A glutamine stood at the heart of the binding site on this target, a bacterial YCII-related domain-containing protein. Its polar side chain interrupted a largely nonpolar helical surface rich in methionine, against which a 93-residue minibinder laid four strands.

Target sequence: MKEYLLLFRNLSGENNYILTPQDMAEDMPAWQSWIGNIAMQGKLISTQPIEYEGKIVSNQGINQCPDKTESNLLVAGYLICKADDLTEVEGWSKNCPILKYPHGSVEIRPIIPFPNN

Starting binder sequence: SKDLKIVTAFEEVGNKAFQANLLTSKKRDVYVLSVAAWELRNGKWKIIAAVLESFPKSMPKEDVTKELIKKLEETGVVTEKEVKGVIEKVMSQ

The predicted pose of the binder on its target:
Amino acid sequence: MKEYLLLFRNLSGENNYILTPQDMAEDMPAWQSWIGNIAMQGKLISTQPIEYEGKIVSNQGINQCPDKTESNLLVAGYLICKADDLTEVEGWSKNCPILKYPHGSVEIRPIIPFPNN
Amino acid sequence: SKDLKIVTAFEEVGNKAFQANLLTSKKRDVYVLSVAAWELRNGKWKIIAAVLESFPKSMPKEDVTKELIKKLEETGVVTEKEVKGVIEKVMSQ
Repeated sequence: MKEYLLLFRNLSGENNYILTPQDMAEDMPAWQSWIGNIAMQGKLISTQPIEYEGKIVSNQGINQCPDKTESNLLVAGYLICKADDLTEVEGWSKNCPILKYPHGSVEIRPIIPFPNN
Repeated sequence: SKDLKIVTAFEEVGNKAFQANLLTSKKRDVYVLSVAAWELRNGKWKIIAAVLESFPKSMPKEDVTKELIKKLEETGVVTEKEVKGVIEKVMSQ
């Protein structure tokens, strides 16, 4: 099987995303069901939510991420899986819970094999 | 999938909230448990930990609970006292 990186993106910040106890109660079962189905097939390698707040280091310096004055499309989580081909991963991704948000997306990147010892 | 069933439990404990989910299938001899933890920071809930693990259905519930709590405590931001109730609630269903 080949390995794939999935990057979950959404708008950061408070202007376009409000998390309440009701939102948590509705969102997590959908995420658990979707991720859990991949895991039950033995195809889940790793997955975690990622905080929106962070730093960007570039040749121009270190910047805050996200910028406090702007909404940004940021990675909110990742998943690494194994699958027979990209079409299988596309099929799963069409049902990803992030897609209920107008700016939510799943980016699928095949992982280049790297020898480990 | 229509074969999959999910059971959910939710608890607020102090300034934290915990949601446990149990995903099962009639066709597979495993189930998946997950716990998400949030902390109230400046009037907003932020996720501070998430654990998802597969377990054989044959594993005793008490051993599953202990292993899940162990993984949550390894995050460094969740204690057994905070999370045990929600895990036991979801496991009793």

That glutamine, Gln32, lay between the target's Met24 and Met28 on one side and Met40 on the other. All structures and binding effects described here were computed, not measured. Each mutant was made from the running best, initially the starting binder, and compared with it.

## Mutant 1: R28E and L33V

The binder's loop residue Arg28 touched target Met40 and Gln41 and hydrogen-bonded to the Met40 backbone, while Leu33, in strand 3, only grazed target Gln32. Together, R28E and L33V were predicted to be deleterious. Glu28 kept only the Met40 packing, and Val33 made no steady contact. A carboxylate cannot donate a hydrogen bond as arginine does, which may have contributed.

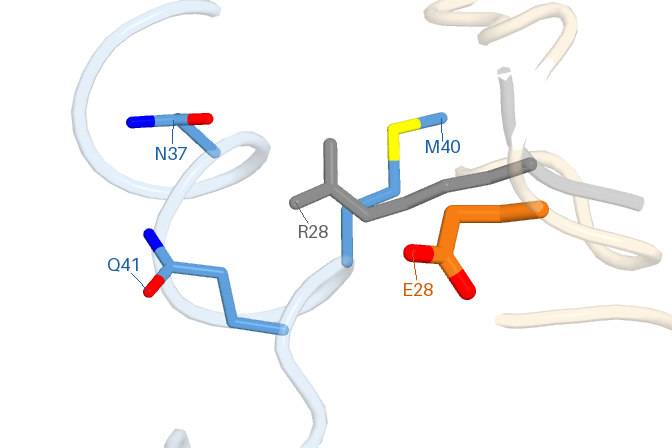
R28E beside target Met40 and Gln41, with the old side chain gray, the new one orange and target residues blue. Dashes in these pictures mark polar contacts in a single prediction; a bond that most other predictions lack is treated as absent in the text.

## Mutant 2: R28Y and V32Y

R28Y replaced the same arginine, and V32Y replaced a strand 3 valine that lay against target Gly36 and Met40 and shared a backbone hydrogen bond with Gln32. The predicted effect was deleterious. Tyr28 retained the packing and Tyr32 shifted from target Met40 to Ala39, but both hydrogen bonds disappeared, a plausible cost.

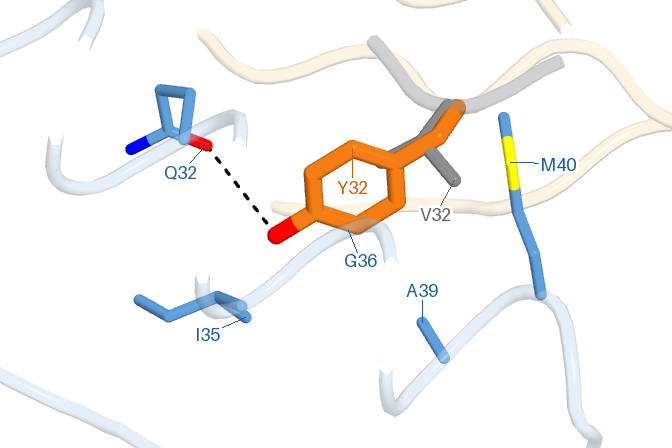
V32Y with target Gln32, Gly36, Ala39 and Met40.

## Mutant 3: L4Y and V30F

Binder Leu4, in strand 1, rested on target Asn37 and Met40, and Val30, in strand 3, brushed Met40. Enlarging both through L4Y and V30F was predicted to be deleterious. Tyr4 hydrogen-bonded to target Ser33 and Phe30 met Met40, but binder Ile6, Leu23 and Ser25 lost contacts, suggesting that the rings displaced existing packing.

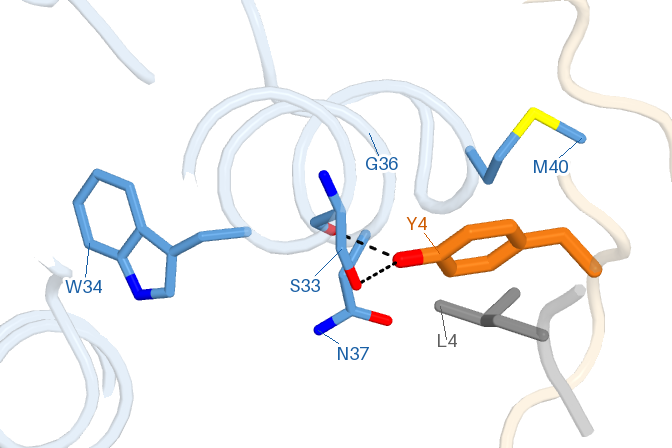
L4Y near target Ser33, Asn37 and Met40.

## Mutant 4: L33Q and I47Y

L33Q altered the leucine that grazed target Gln32, and I47Y a strand 4 isoleucine lying on target Pro49. This pair was predicted to be neutral and was set aside. Both new residues reproduced the old contacts, so the added polarity and bulk apparently found little use.

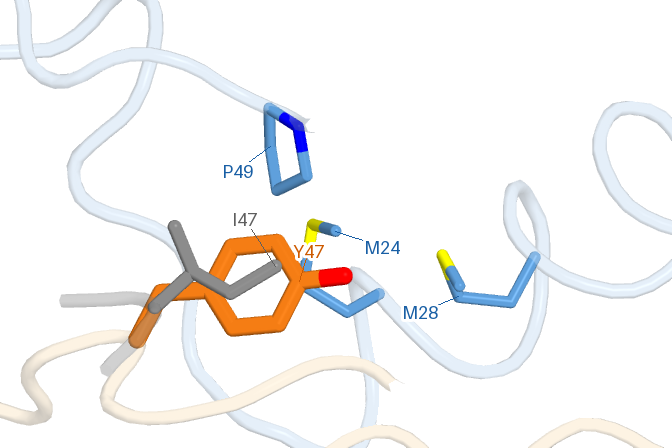
I47Y with target Met24, Met28 and Pro49.

## Mutant 5: L33V and S54V

L33V returned alongside S54V, which replaced a strand 4 serine scarcely reaching target Ala39. The combination was predicted to be beneficial and became the running best. Val33 had no steady target contact, whereas Val54 settled against Ala39. Valine suits both a strand and a nonpolar partner, so either mutation could have helped.

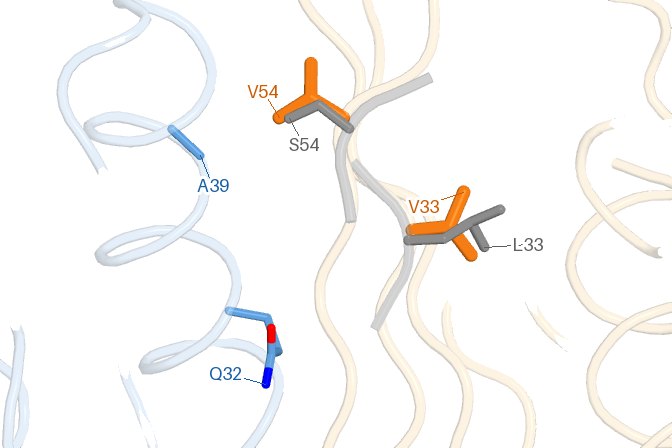
S54V and L33V with target Ala39 and Gln32.

## Mutant 6: A17L and W45L

Binder Ala17, in strand 2, skimmed target Pro21, on which Trp45 of strand 4 rested. A17L with W45L was predicted to be deleterious. Leu17 reached target Met24, and Leu45 touched Leu19, Pro21 and Met24. These wider contacts did not explain the result.

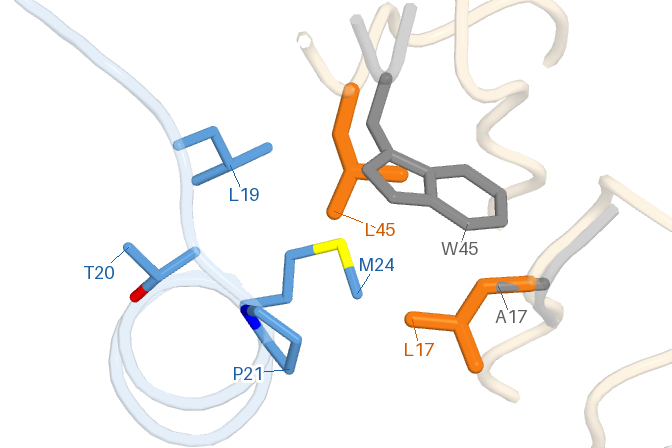
W45L and A17L beside target Leu19, Pro21 and Met24.

## Mutant 7: L23Q and W45M

L23Q changed a strand 2 leucine spanning target Ser33, Gly36 and Met40, while W45M changed the tryptophan on target Pro21. The prediction was neutral, and neither was kept. The new residues preserved that packing and added hydrogen bonds to the target backbone at Ser33 and Leu19, respectively. Contacts lost by binder Leu4 and Ile6 may have offset them.

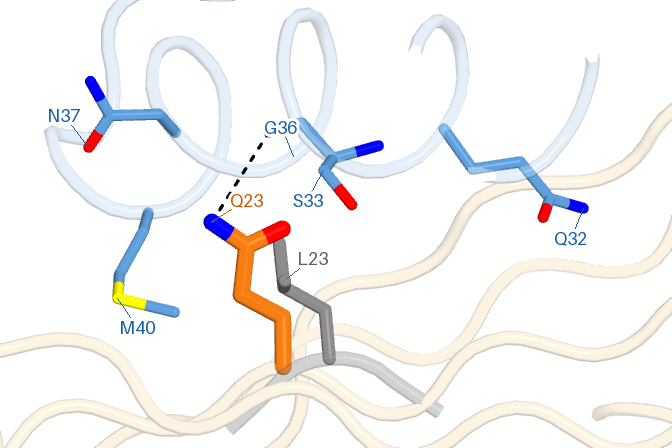
L23Q with target Ser33, Gly36 and Met40.

## Mutant 8: F10L and Q19L

Binder Phe10, in strand 1, covered target Pro21 and Ala25. Gln19, in strand 2, touched target Ala25 and Met28 and hydrogen-bonded to the Ala25 backbone. F10L and Q19L were jointly predicted to be neutral, leaving the running best unchanged. Leu10 kept only Pro21, and Leu19 kept its packing without the hydrogen bond, which thus seemed dispensable.

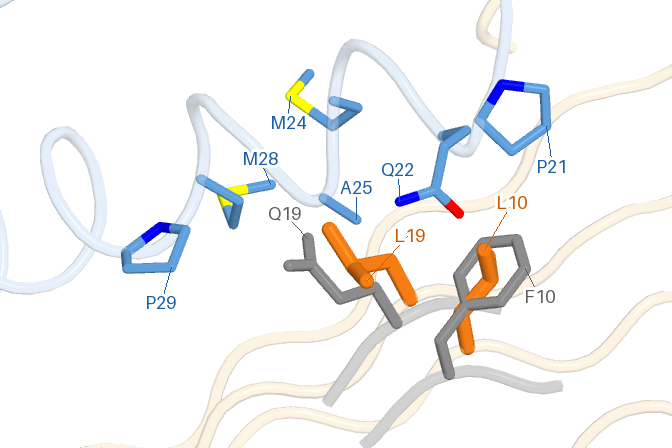
Q19L and F10L with target Pro21, Ala25 and Met28.

## Mutant 9: F10L and T24V

F10L was next paired with T24V, at a strand 2 threonine in marginal contact with target Met40. This mutant was predicted to be deleterious. Leu10 touched target Pro21 and Gln22 but left Ala25, and Val24 had no lasting contact. Since F10L had also appeared in a neutral pair, its partner mutation probably mattered.

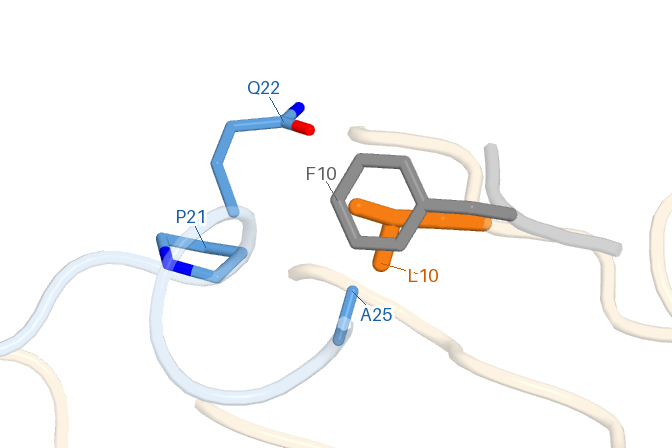
F10L near target Pro21, Gln22 and Ala25.

## Mutant 10: A17Y and Q19W

A17Y and Q19W put rings on strand 2, replacing the alanine near target Pro21 and the glutamine on target Ala25 and Met28. Their predicted effect was neutral, and they were dropped. Tyr17 covered target Pro21 and Met24, and Trp19 stretched from Met24 to Pro29. Binder Ser34, however, lost a hydrogen bond to target Gln32, one of several losses that perhaps cancelled the gains.

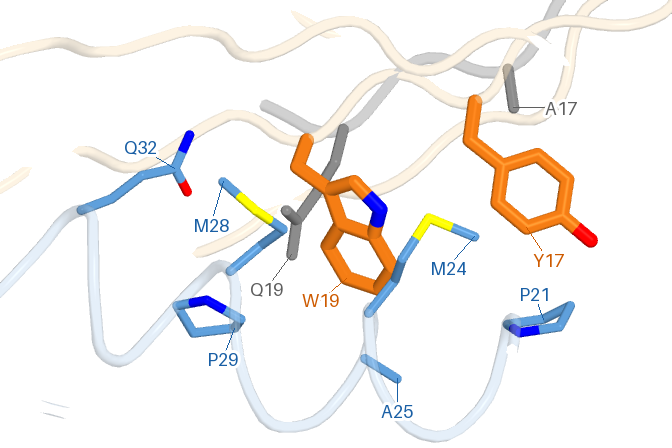
Q19W and A17Y with target Pro21, Met24, Met28 and Gln32.

## Mutant 11: N21A

Binder Asn21, in strand 2, lay against target Gln32. On its own, N21A was predicted to be beneficial, and it joined the running best. Ala21 still touched Gln32, which gained a hydrogen bond from binder Gln19, while packing around target Met40 rearranged. Removing an amide that formed no hydrogen bond with the target probably let the surfaces fit better.

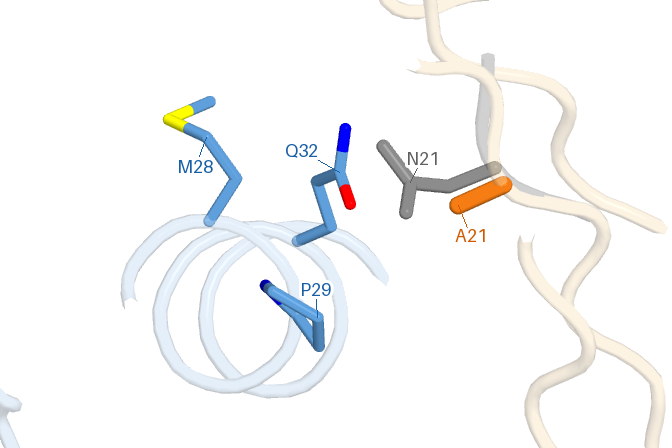
N21A beside target Met28, Pro29 and Gln32.

## Mutant 12: I6Q

I6Q replaced a strand 1 isoleucine resting on target Pro29. It was predicted to be neutral and was not adopted. Gln6 kept that contact and hydrogen-bonded to the Pro29 backbone, but binder Ser34 lost a bond to target Gln32, possibly an even trade.

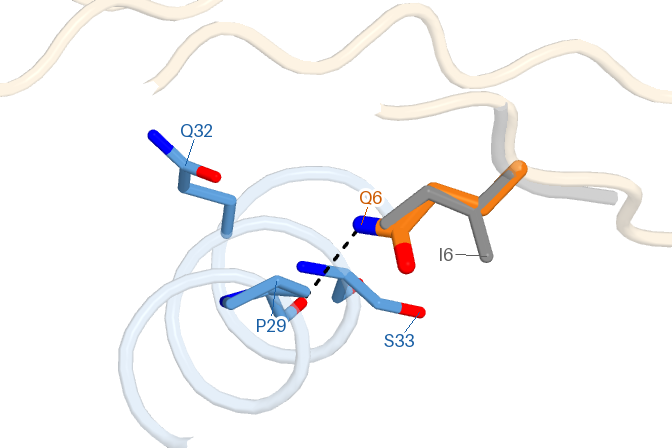
I6Q with target Pro29, Gln32 and Ser33.

## Mutant 13: I6Q and A50F

I6Q was then combined with A50F, at a strand 4 alanine touching target Pro49. Predicted to be beneficial, both mutations entered the running best. Phe50 bridged target Met28, Ile35 and Pro49 and made a backbone hydrogen bond with Gln48, while Gln6 bonded to the target backbone at Pro29 and Ser33. Because I6Q alone had been neutral, the ring's filling of a hydrophobic patch was the likelier cause, although the two may have cooperated.

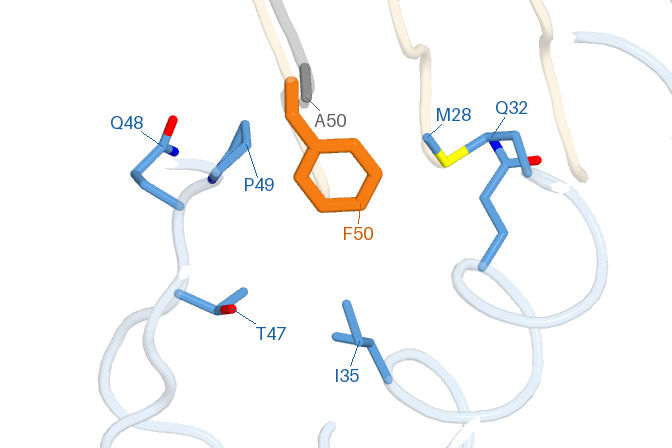
A50F among target Met28, Ile35, Gln48 and Pro49.

## Mutant 14: F10H and S34V

Binder Phe10 now covered target Pro21, Met24 and Ala25, and Ser34, in strand 3, hydrogen-bonded to target Gln32 through both backbone and side chain. For F10H with S34V, the prediction was deleterious. His10 lost Met24, and Val34 pressed against Gln32 with only the backbone bond intact. The more polar ring, the missing hydroxyl or both could have been responsible.

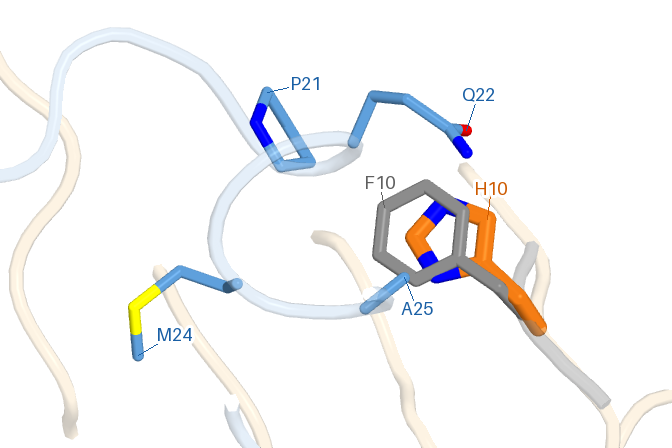
F10H with target Pro21, Met24 and Ala25.

## Mutant 15: V30Y and W38M

In binder strand 3, Val30 brushed target Met40 and Trp38 lay across target Met24 and Met28. V30Y plus W38M was predicted to be neutral and was not retained. Tyr30 remained peripheral, while Met38 exchanged target Met28 for Ile18 and Thr20, apparently finding comparable packing.

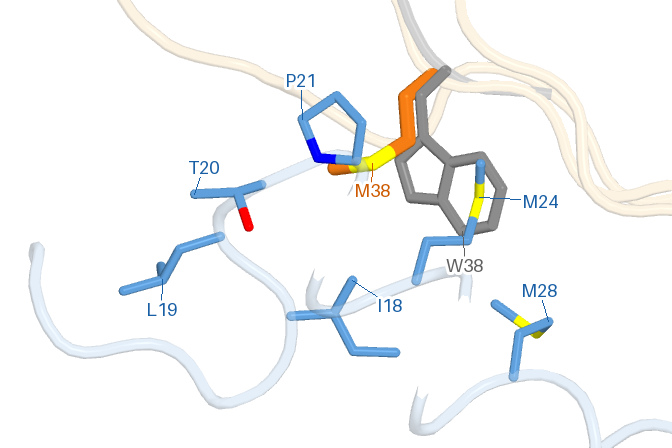
W38M near target Ile18, Thr20, Met24 and Met28.

## Mutant 16: L4G

L4G removed the strand 1 side chain lying on target Asn37 and Met40. The predicted effect was neutral, so the running best stood. Gly4 hardly reached Asn37, but binder Leu23 picked up that contact and may have compensated.

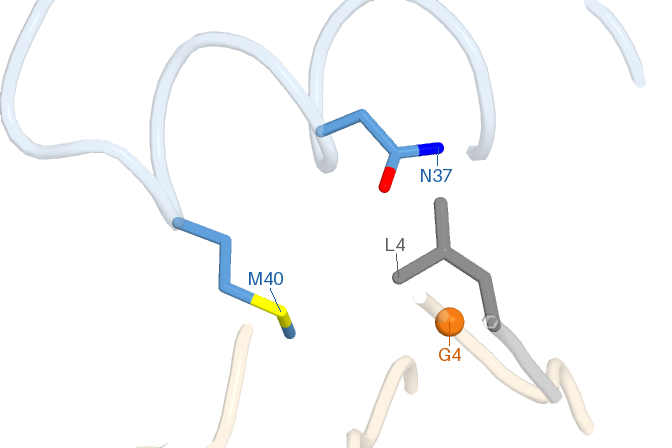
L4G beside target Asn37 and Met40.

## What the target wants from a binder

The overall best was mutant 13, carrying I6Q, N21A, L33V, A50F and S54V. Together these were predicted to be strongly beneficial relative to the start, and the interface was modelled with confidence.

Final binder sequence: SKDLKQVTAFEEVGNKAFQAALLTSKKRDVYVVSVAAWELRNGKWKIIAFVLEVFPKSMPKEDVTKELIKKLEETGVVTEKEVKGVIEKVMSQ

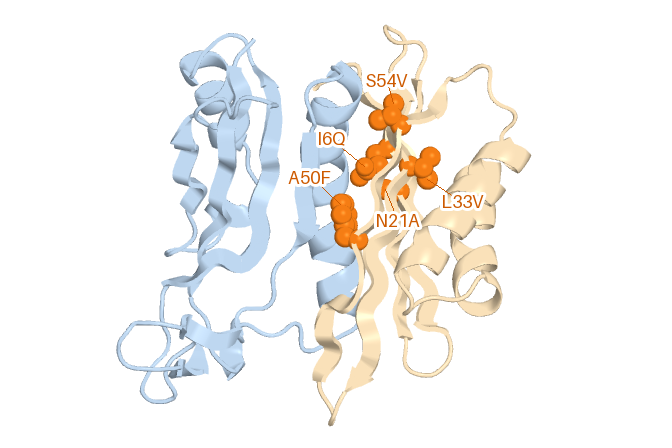
The final complex, with the target pale blue, the binder pale orange and side chains that differ from the start as orange spheres.

The predictions favored small binder residues around target Gln32: alanine at position 21 and a hydrogen-bonding serine at 34. Farther out they favored nonpolar packing, with binder Phe50 on target Met28, Ile35 and Pro49, binder Phe10 on target Pro21, Met24 and Ala25, and binder valines 32 and 54 near target Ala39. The best design also retained Trp45 on target Met24, Arg28 beside target Met40, and an untested salt bridge from Lys46 to target Glu53.

Binder positions 6, 19, 23, 38 and 47 appeared tolerant of the replacements tried, and position 4 could lose its side chain. The predictions disfavored most mutants that added rings around target Met40, along with those replacing binder Arg28 or Ser34, although these mutations all came in pairs. Extra contacts alone were a poor guide to predicted binding, and the clearest case for added bulk was where a small side chain faced a hydrophobic patch with room to spare.